# Editing a minibinder against a cyanobacterial helix-turn-helix protein

The target is a helix-turn-helix domain-containing protein from Cyanobacteriota, possibly a single domain of it. All structures and outcomes here are computed, not measured.

Target sequence: MEPNEFCRRWVDMPPDERGYYKACVKALAQATGLSERTVEGWGKDFTKRPEYVLNILRKEDIINQIRQLVLPPDAIKE

Starting design, 67 residues: QKHSEDIQKRHQEYTNKRMKEKLQYFDEKLEKRMKDADPKGSSKIKSEREIKAKRLAKDLEKEMYQF

The two are predicted to dock like this:
């Protein structure tokens, strides 16, 4: 799963809203366990990420879907 | 390059372990919600949410063992 797709699914703000990039950096850092500085190194559109990140994000996407199904809605953002 | 791949592999193993812990937590929460909703276990009613959550957890576990 590409970082942009992960952010579109899990970052709760419009992509054209001010602060969306910073929110994406935080979400990707939390999902991967990497620093925000590392994530910022993937470029503005995050296309320069290491390939293994795609596997991590795909698995985290599944985790987030399970979280939504199991926990109350407003508790799942993180 | 080989050193970088070893770090990468260790990171993926760490994230898989963390995800497995989250799955165990969610399974415990799901079982508790089911027990609270039907404490006698007399109903076989399983919501579509519960069925989907169990299926997704099973799929994720299979992927975690595909290194």
């Amino acid at each position: 799963m590409e970082p942009n797709e992960f952010c579109r699914r899990w970052v709760d703000m419009p992509p054209d809203e001010r602060g969306y990039y910073k929110a994406c950096v935080k979400a990707l850092a939390q999902a991967t366990g990497l620093s925000e500085r590392t994530v910022e190194g993937w470029g503005k559109d995050f296309t320069k990420r290491p390939e293994y990140v795609l596997n991590i994000l795909r698995k985290e996407d599944i985790i987030n879907q399970i979280r939504q199904l199991v926990l109350p809605p407003d508790a799942i953002k993180e | 390059q080989k050193h970088s791949e070893d770090i990468q592999k260790r990171h993926q193993e760490y994230t898989n372990k963390r995800m497995k812990e989250k799955l165990q937590y969610f399974d415990e929460k799901l079982e508790k919600r089911m027990k609270d909703a039907d404490p006698k276990g007399s109903s076989k009613i399983k919501s579509e949410r519960e069925i989907k959550a169990k299926r997704l957890a099973k799929d994720l576990e299979k992927e975690m063992y595909q290194f």

The binder lays two helices against the target. On helix 1, Q8, H11 and Q12 gather around target Y52, R18 and K22 form salt bridges with target E60, and F26 covers target I66, R67 and V70. On helix 2, L56 and L60 rest on the nonpolar surface of target I62, I63 and I66, while E63 pairs with target R58.

This design is the first running best. Residues belong to the binder unless marked as the target's.

## 1. L23R/R49Q

After L23R/R49Q, predicted affinity is lower. Beforehand, L23 lies against target I63, and R49 touches target L69 and hydrogen-bonds to its backbone. The mutant cannot be placed reliably, so its contacts are unknown, though a charge beside target I63 is a plausible cost. The starting design stays.

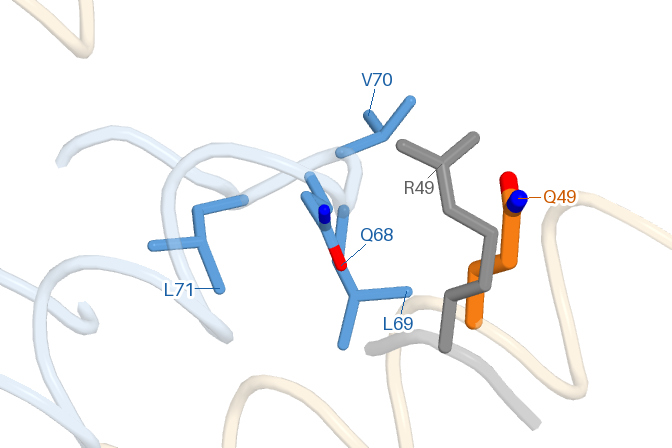
R49Q near target L69 and V70, with the old side chain gray, the new one orange and target residues blue. Here and below, any dashes link polar atoms that lie close in one sampled model; the text follows the consensus of the predictions, so the two can differ.

## 2. K29I

In the presence of K29I, modelled binding appears enhanced. K29 only grazes target V70 and L71, whereas I29 packs against both, probably because a branched hydrocarbon suits this nonpolar patch better than a flexible, charged lysine. Farther away, H11 gains contact with target T32 and I56 and a hydrogen bond to target Y52. K29I is carried forward.

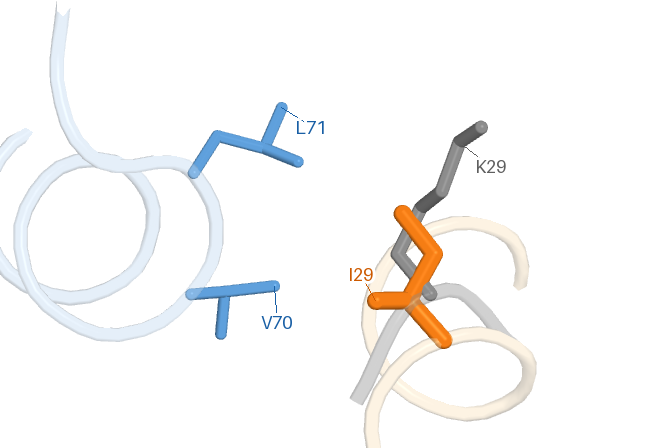
K29I beside target V70 and L71.

## 3. Q1S/Q8E/M19Q/F67S

When you put Q1S/Q8E/M19Q/F67S into the binder, predicted affinity rises. M19 rests on target K59, E60 and I63. Q19 still reaches target I63 and adds hydrogen bonds to target E60 and the backbone of target I56, so an amide may suit this partly polar site.

E8 lies on target Y52 as Q8 does, and neither chain end has a stable contact before or after. Elsewhere, T15 gains a hydrogen bond to the backbone of target T32, while H11 and Q12 lose some packing. No edit is isolated, and all four are kept.

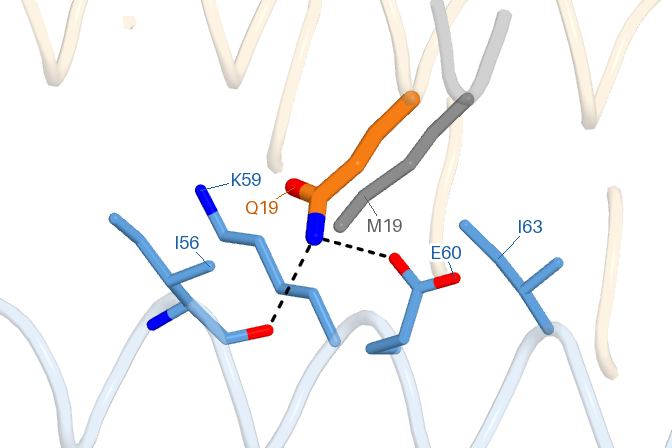
M19Q among target I56, K59, E60 and I63.

## 4. R33W

In the R33W mutant, predicted recognition of the target is far poorer. R33 touches target V70 and hydrogen-bonds to its backbone. W33 loses that bond and lies across target I63, R67 and V70, while Q19 and K22 lose target I63 and F26 loses target R67. The bulky ring seems to find room by shifting helix 1. R33 stays.

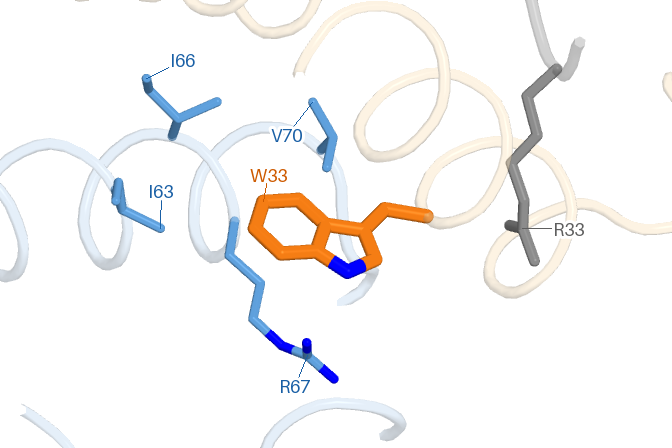
R33W with target I63, R67 and V70, the old binder superimposed on the new pose.

## 5. R18L/R33M

Flag on R18L/R33M: a large predicted affinity loss. In the running best, R18 hydrogen-bonds to the backbone of target Q30 and A31, and R33 to that of target V70. Neither new side chain can donate such bonds, which may matter, but the mutant has no dependable pose to check. Both edits are dropped.

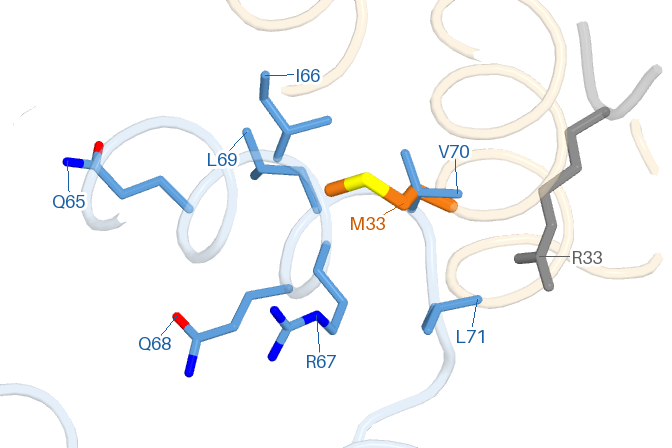
R33M near target V70 and L71, the mutant superimposed on the earlier pose.

## 6. L23M/L60F

After L23M/L60F, computed affinity is lower. L23 now only brushes target I66, whereas M23 packs against target I63 and I66. F60 keeps leucine's partners, target K59, I62 and I63. Elsewhere, helix 2 gains some packing, but T15 and R18 lose their hydrogen bonds to the backbone of target T32 and Q30, respectively. Those losses may outweigh the gains. Neither edit is kept.

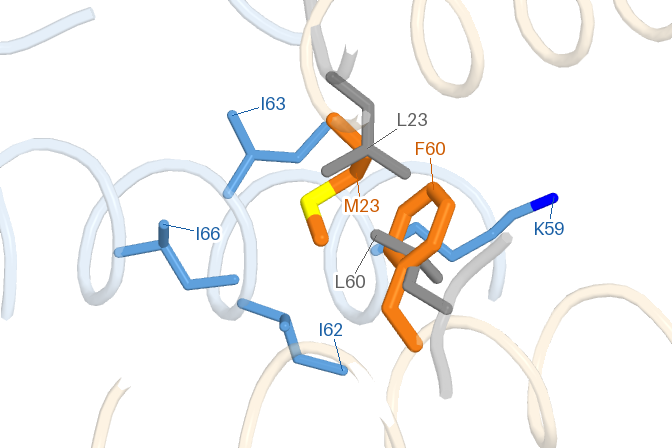
L60F and L23M against target K59, I62, I63 and I66.

## 7. R18F/F26I

In the presence of R18F/F26I, modelled binding appears diminished. F18 gives up arginine's bonds to the target backbone and finds no lasting partner. F26 spans target I63, I66, R67 and L71, but the shorter I26 reaches only target I66. Either loss could explain the result, and the running best is unchanged.

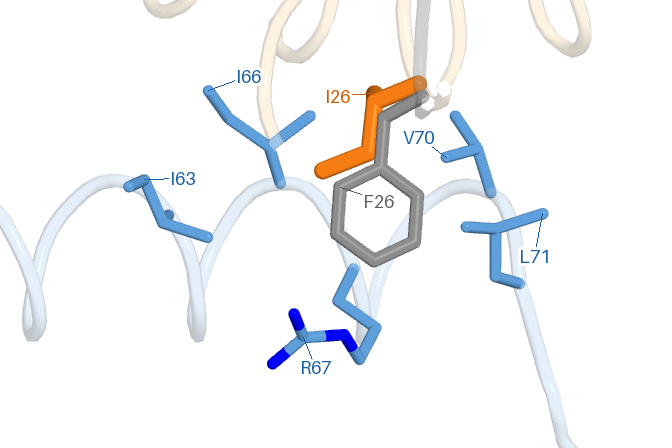
F26I facing target I63, I66, R67 and L71.

## 8. K52H/E63Q

When you put K52H/E63Q into the binder, predicted affinity falls sharply. K52 lies along target L69, and E63 forms a salt bridge with target R58. Histidine has less reach and glutamine has no charge, but without a trustworthy model of the complex the cause stays open. The pair is discarded.

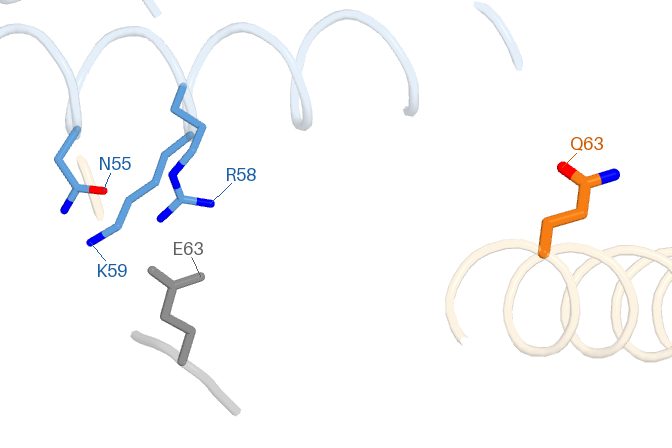
E63Q near target N55, R58 and K59, the mutant superimposed on the earlier pose.

## 9. R18Y/L60V

In the R18Y/L60V mutant, computed recognition is much poorer. Y18 makes no stable contact in place of arginine's bonds to target Q30 and A31. V60 retains target I62 and I63 but loses target K59, suggesting that valine is too short for this site. The effects cannot be separated, and neither edit is kept.

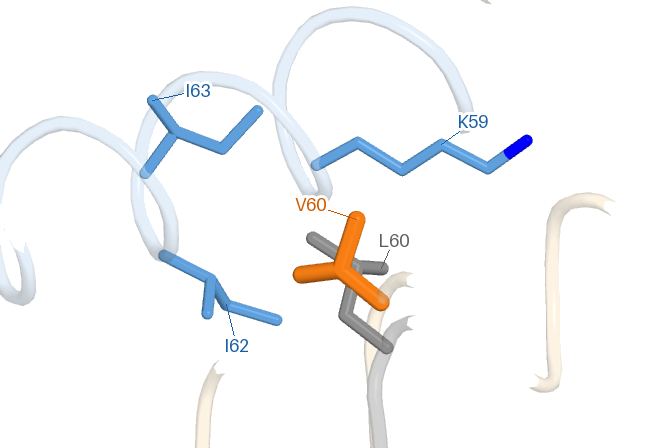
L60V beside target K59, I62 and I63.

## 10. R49V/E63A

Flag on R49V/E63A: a predicted affinity gain. V49 only skims target L69, where R49 packs. A63 gives up the salt bridge to target R58 and sits against target K59. Elsewhere, F26, I29 and L56 gain packing on target V70, L71 and Q65, respectively, while T15, F26 and A53 lose other contacts. These exchanges do not clearly explain the gain. Both edits are carried forward.

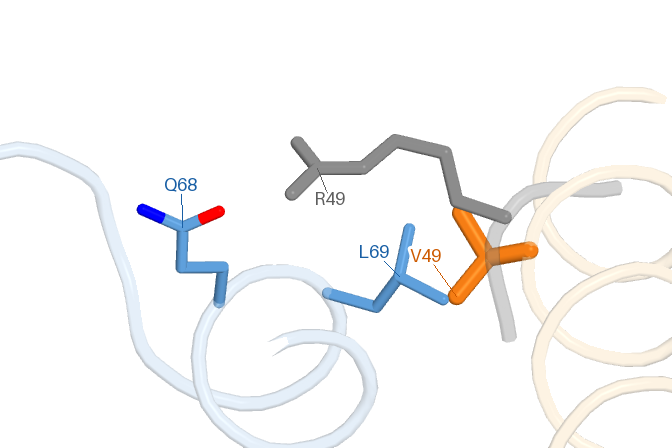
R49V beside target Q68 and L69.

## 11. H11I/Q12K

After H11I/Q12K, predicted affinity is much lower. H11 hydrogen-bonds to the backbone of target T32 and nestles against target G33, L34 and Y52. I11 keeps only target L34 and Y52. K12 holds target Y52 but loses glutamine's contact with target I56. This corner may need hydrogen bonding as well as packing, although either edit could be responsible. Both are dropped.

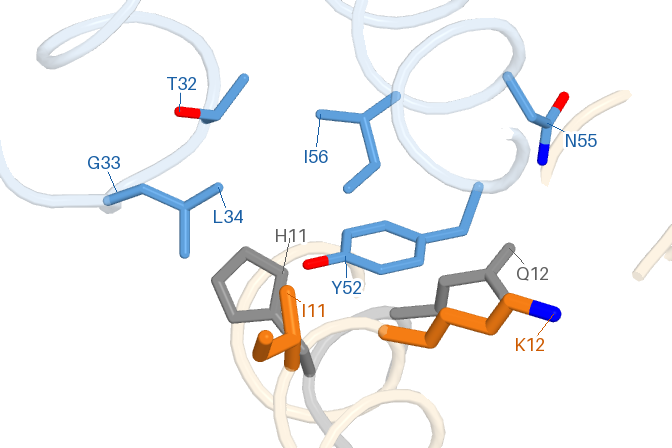
H11I and Q12K near target T32, G33, L34, Y52 and I56.

## 12. T15Y/K22H

In the presence of T15Y/K22H, modelled binding appears greatly diminished. T15 rests on target I56, while K22 pairs with target E60 and leans on target I63. No reliable placement emerges for the mutant. Tyrosine may crowd the interface, and a short, mostly neutral histidine is unlikely to sustain the salt bridge. The running best stands.

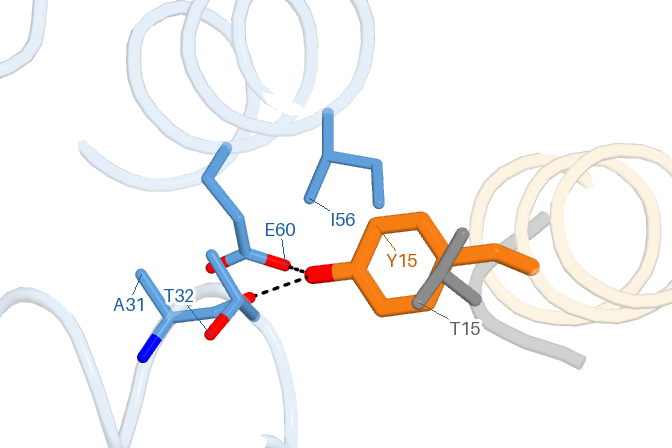
T15Y among target A31, T32, I56 and E60.

## 13. F26L/L60F

When you put F26L/L60F into the binder, computed affinity rises. L26 keeps phenylalanine's current partners, target I66, R67 and V70, and adds target L71. F60 covers target K59, I62 and I63, as L60 does, and the backbone of A63 gains a hydrogen bond to target N55.

L60F also appears in the unfavorable mutant 6, so the difference may lie in its companion edit or in the changed background. Both edits join the running best.

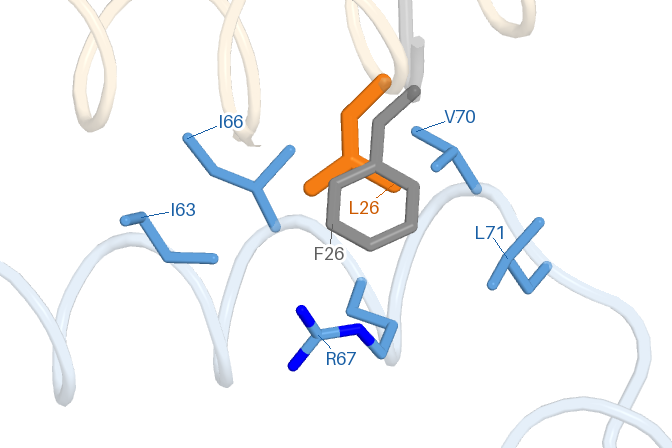
F26L facing target I66, R67, V70 and L71.

## 14. E8W/V49M/A53V/D59Y

In the E8W/V49M/A53V/D59Y mutant, predicted recognition is poorer. W8 keeps target Y52 and adds target P50, and M49 meets target L69 as V49 now does. V53 firms up alanine's faint contact with target I66 and L69. D59 grazes target R58 and I62, and Y59 only the latter.

The contacts do not explain the loss, though removing acidic residues near a target helix carrying R58 and K59 might contribute. None of the edits is kept.

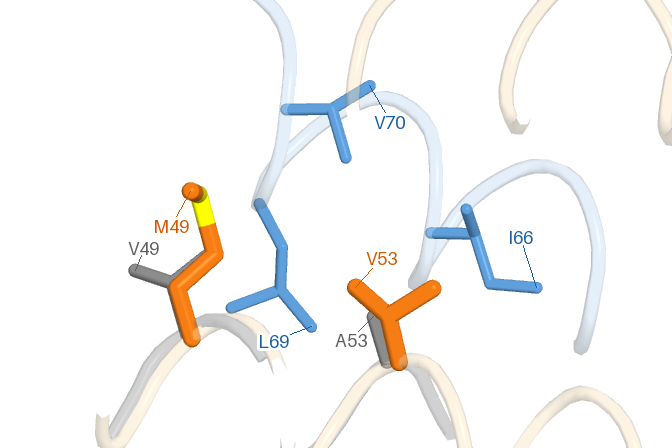
A53V and V49M near target I66, L69 and V70.

## 15. T15M/R33K

Flag on T15M/R33K: a computed affinity gain. M15 keeps threonine's contact with target I56 and extends to target T32. A flexible side chain may fit here more easily than the rigid tyrosine of mutant 12. K33 loses arginine's hydrogen bond to the backbone of target V70 and only brushes target V70 and P72, so that bond is dispensable in this pairing. The edits are carried forward together.

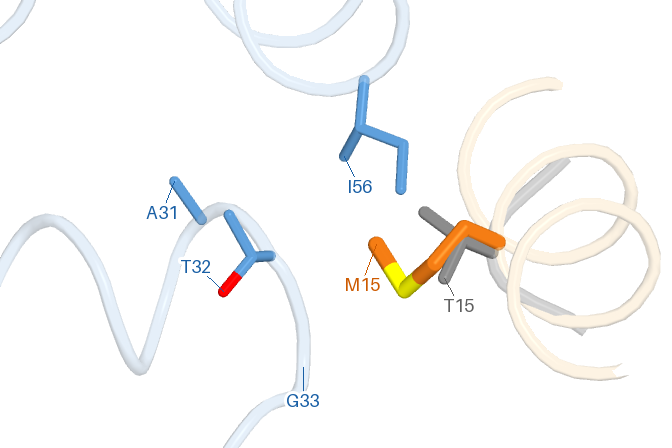
T15M beside target T32 and I56.

## 16. K33Q

After K33Q, predicted affinity is about the same. Q33 replaces lysine's glancing contacts with a hydrogen bond to the backbone of target V70. At this edge of the interface, the bond may be worth little more than the bonds to water it displaces. That also points to bulk as the likelier problem with W33. K33 stays.

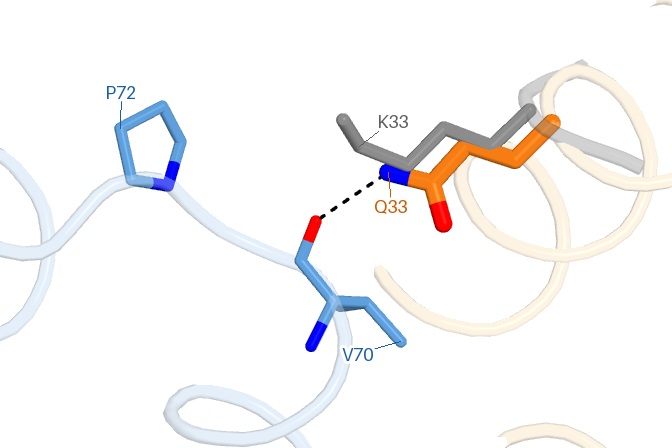
K33Q beside target V70 and P72.

## 17. D59T/M64Y

In the presence of D59T/M64Y, modelled binding appears diminished. T59 packs against target I62, which D59 hardly reaches, but removes a negative charge near target R58. Y64 keeps little of methionine's packing on target K59. Either cost could outweigh the new contact, and both edits are dropped.

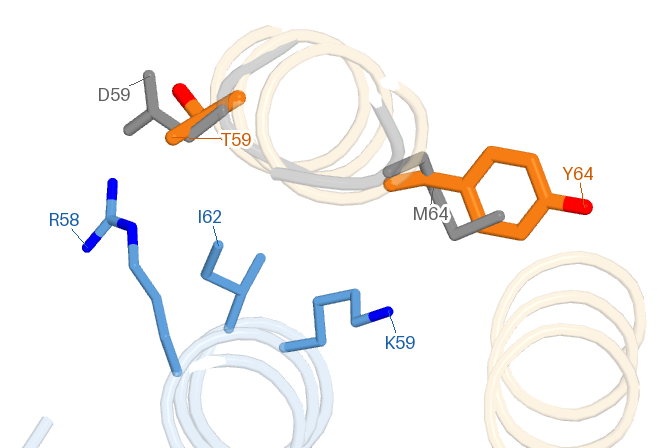
D59T and M64Y near target R58, K59 and I62.

## 18. A53L/K58A

When you put A53L/K58A into the binder, predicted affinity roughly holds. L53 presses on target I66 and L69, which A53 only skims, and binder position 58 has no stable contact either way. L23 and K33 gain contacts, but L26 loses target V70 and V49 loses target L69. The added bulk seems to redistribute contact without net benefit. Neither edit is kept.

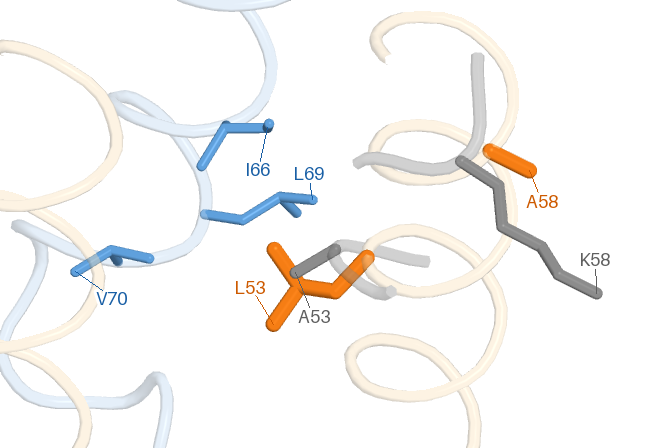
A53L and K58A, shown with target I66, L69 and V70.

## The overall best

Mutant 15 is the overall best, carrying Q1S/Q8E/T15M/M19Q/F26L/K29I/R33K/R49V/L60F/E63A/F67S. It is predicted to bind far better than the starting design, and its interface is modelled with confidence.

Final design: SKHSEDIEKRHQEYMNKRQKEKLQYLDEILEKKMKDADPKGSSKIKSEVEIKAKRLAKDFEKAMYQS

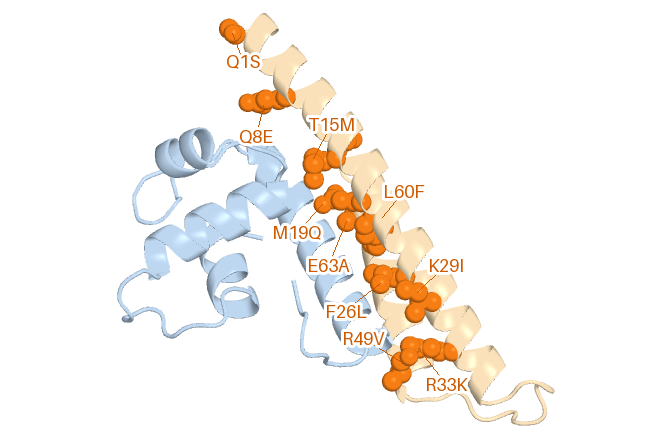
The final complex, with the target pale blue, the binder pale orange and side chains that differ from the start as orange spheres.

## What this target wants from a binder

The predictions favor nonpolar coverage of the target from I62 to L71, supplied by binder L26, I29, L30, L56 and F60, with V49 and K52 on target L69. Isoleucine at binder position 29 is the only gain isolated by a single edit; the other favorable edits come in groups.

Beside that patch, the predictions favor mixed chemistry. H11 bonds to the backbone of target T32 and joins E8 and Q12 around target Y52. Flexible M15 covers target T32 and I56, while N16, Q19 and K22 offer polar partners to target K59 and E60. A63 and M64 pack on target K59, with no need for a salt bridge to target R58.

In the binder, the predictions disfavor tryptophan at 33, where lysine and glutamine fare alike. Less certainly, given the paired edits, they disfavor isoleucine at 11 or 26, valine at 60, tyrosine at 15 or 64, arginine at 23, and histidine at 22 or 52. Every mutant replacing R18 also fares worse, although R18 is not among the final contacts. Extra contact at binder positions 53 or 59 brings no predicted gain in the combinations tried, so a new contact is best weighed against what it displaces.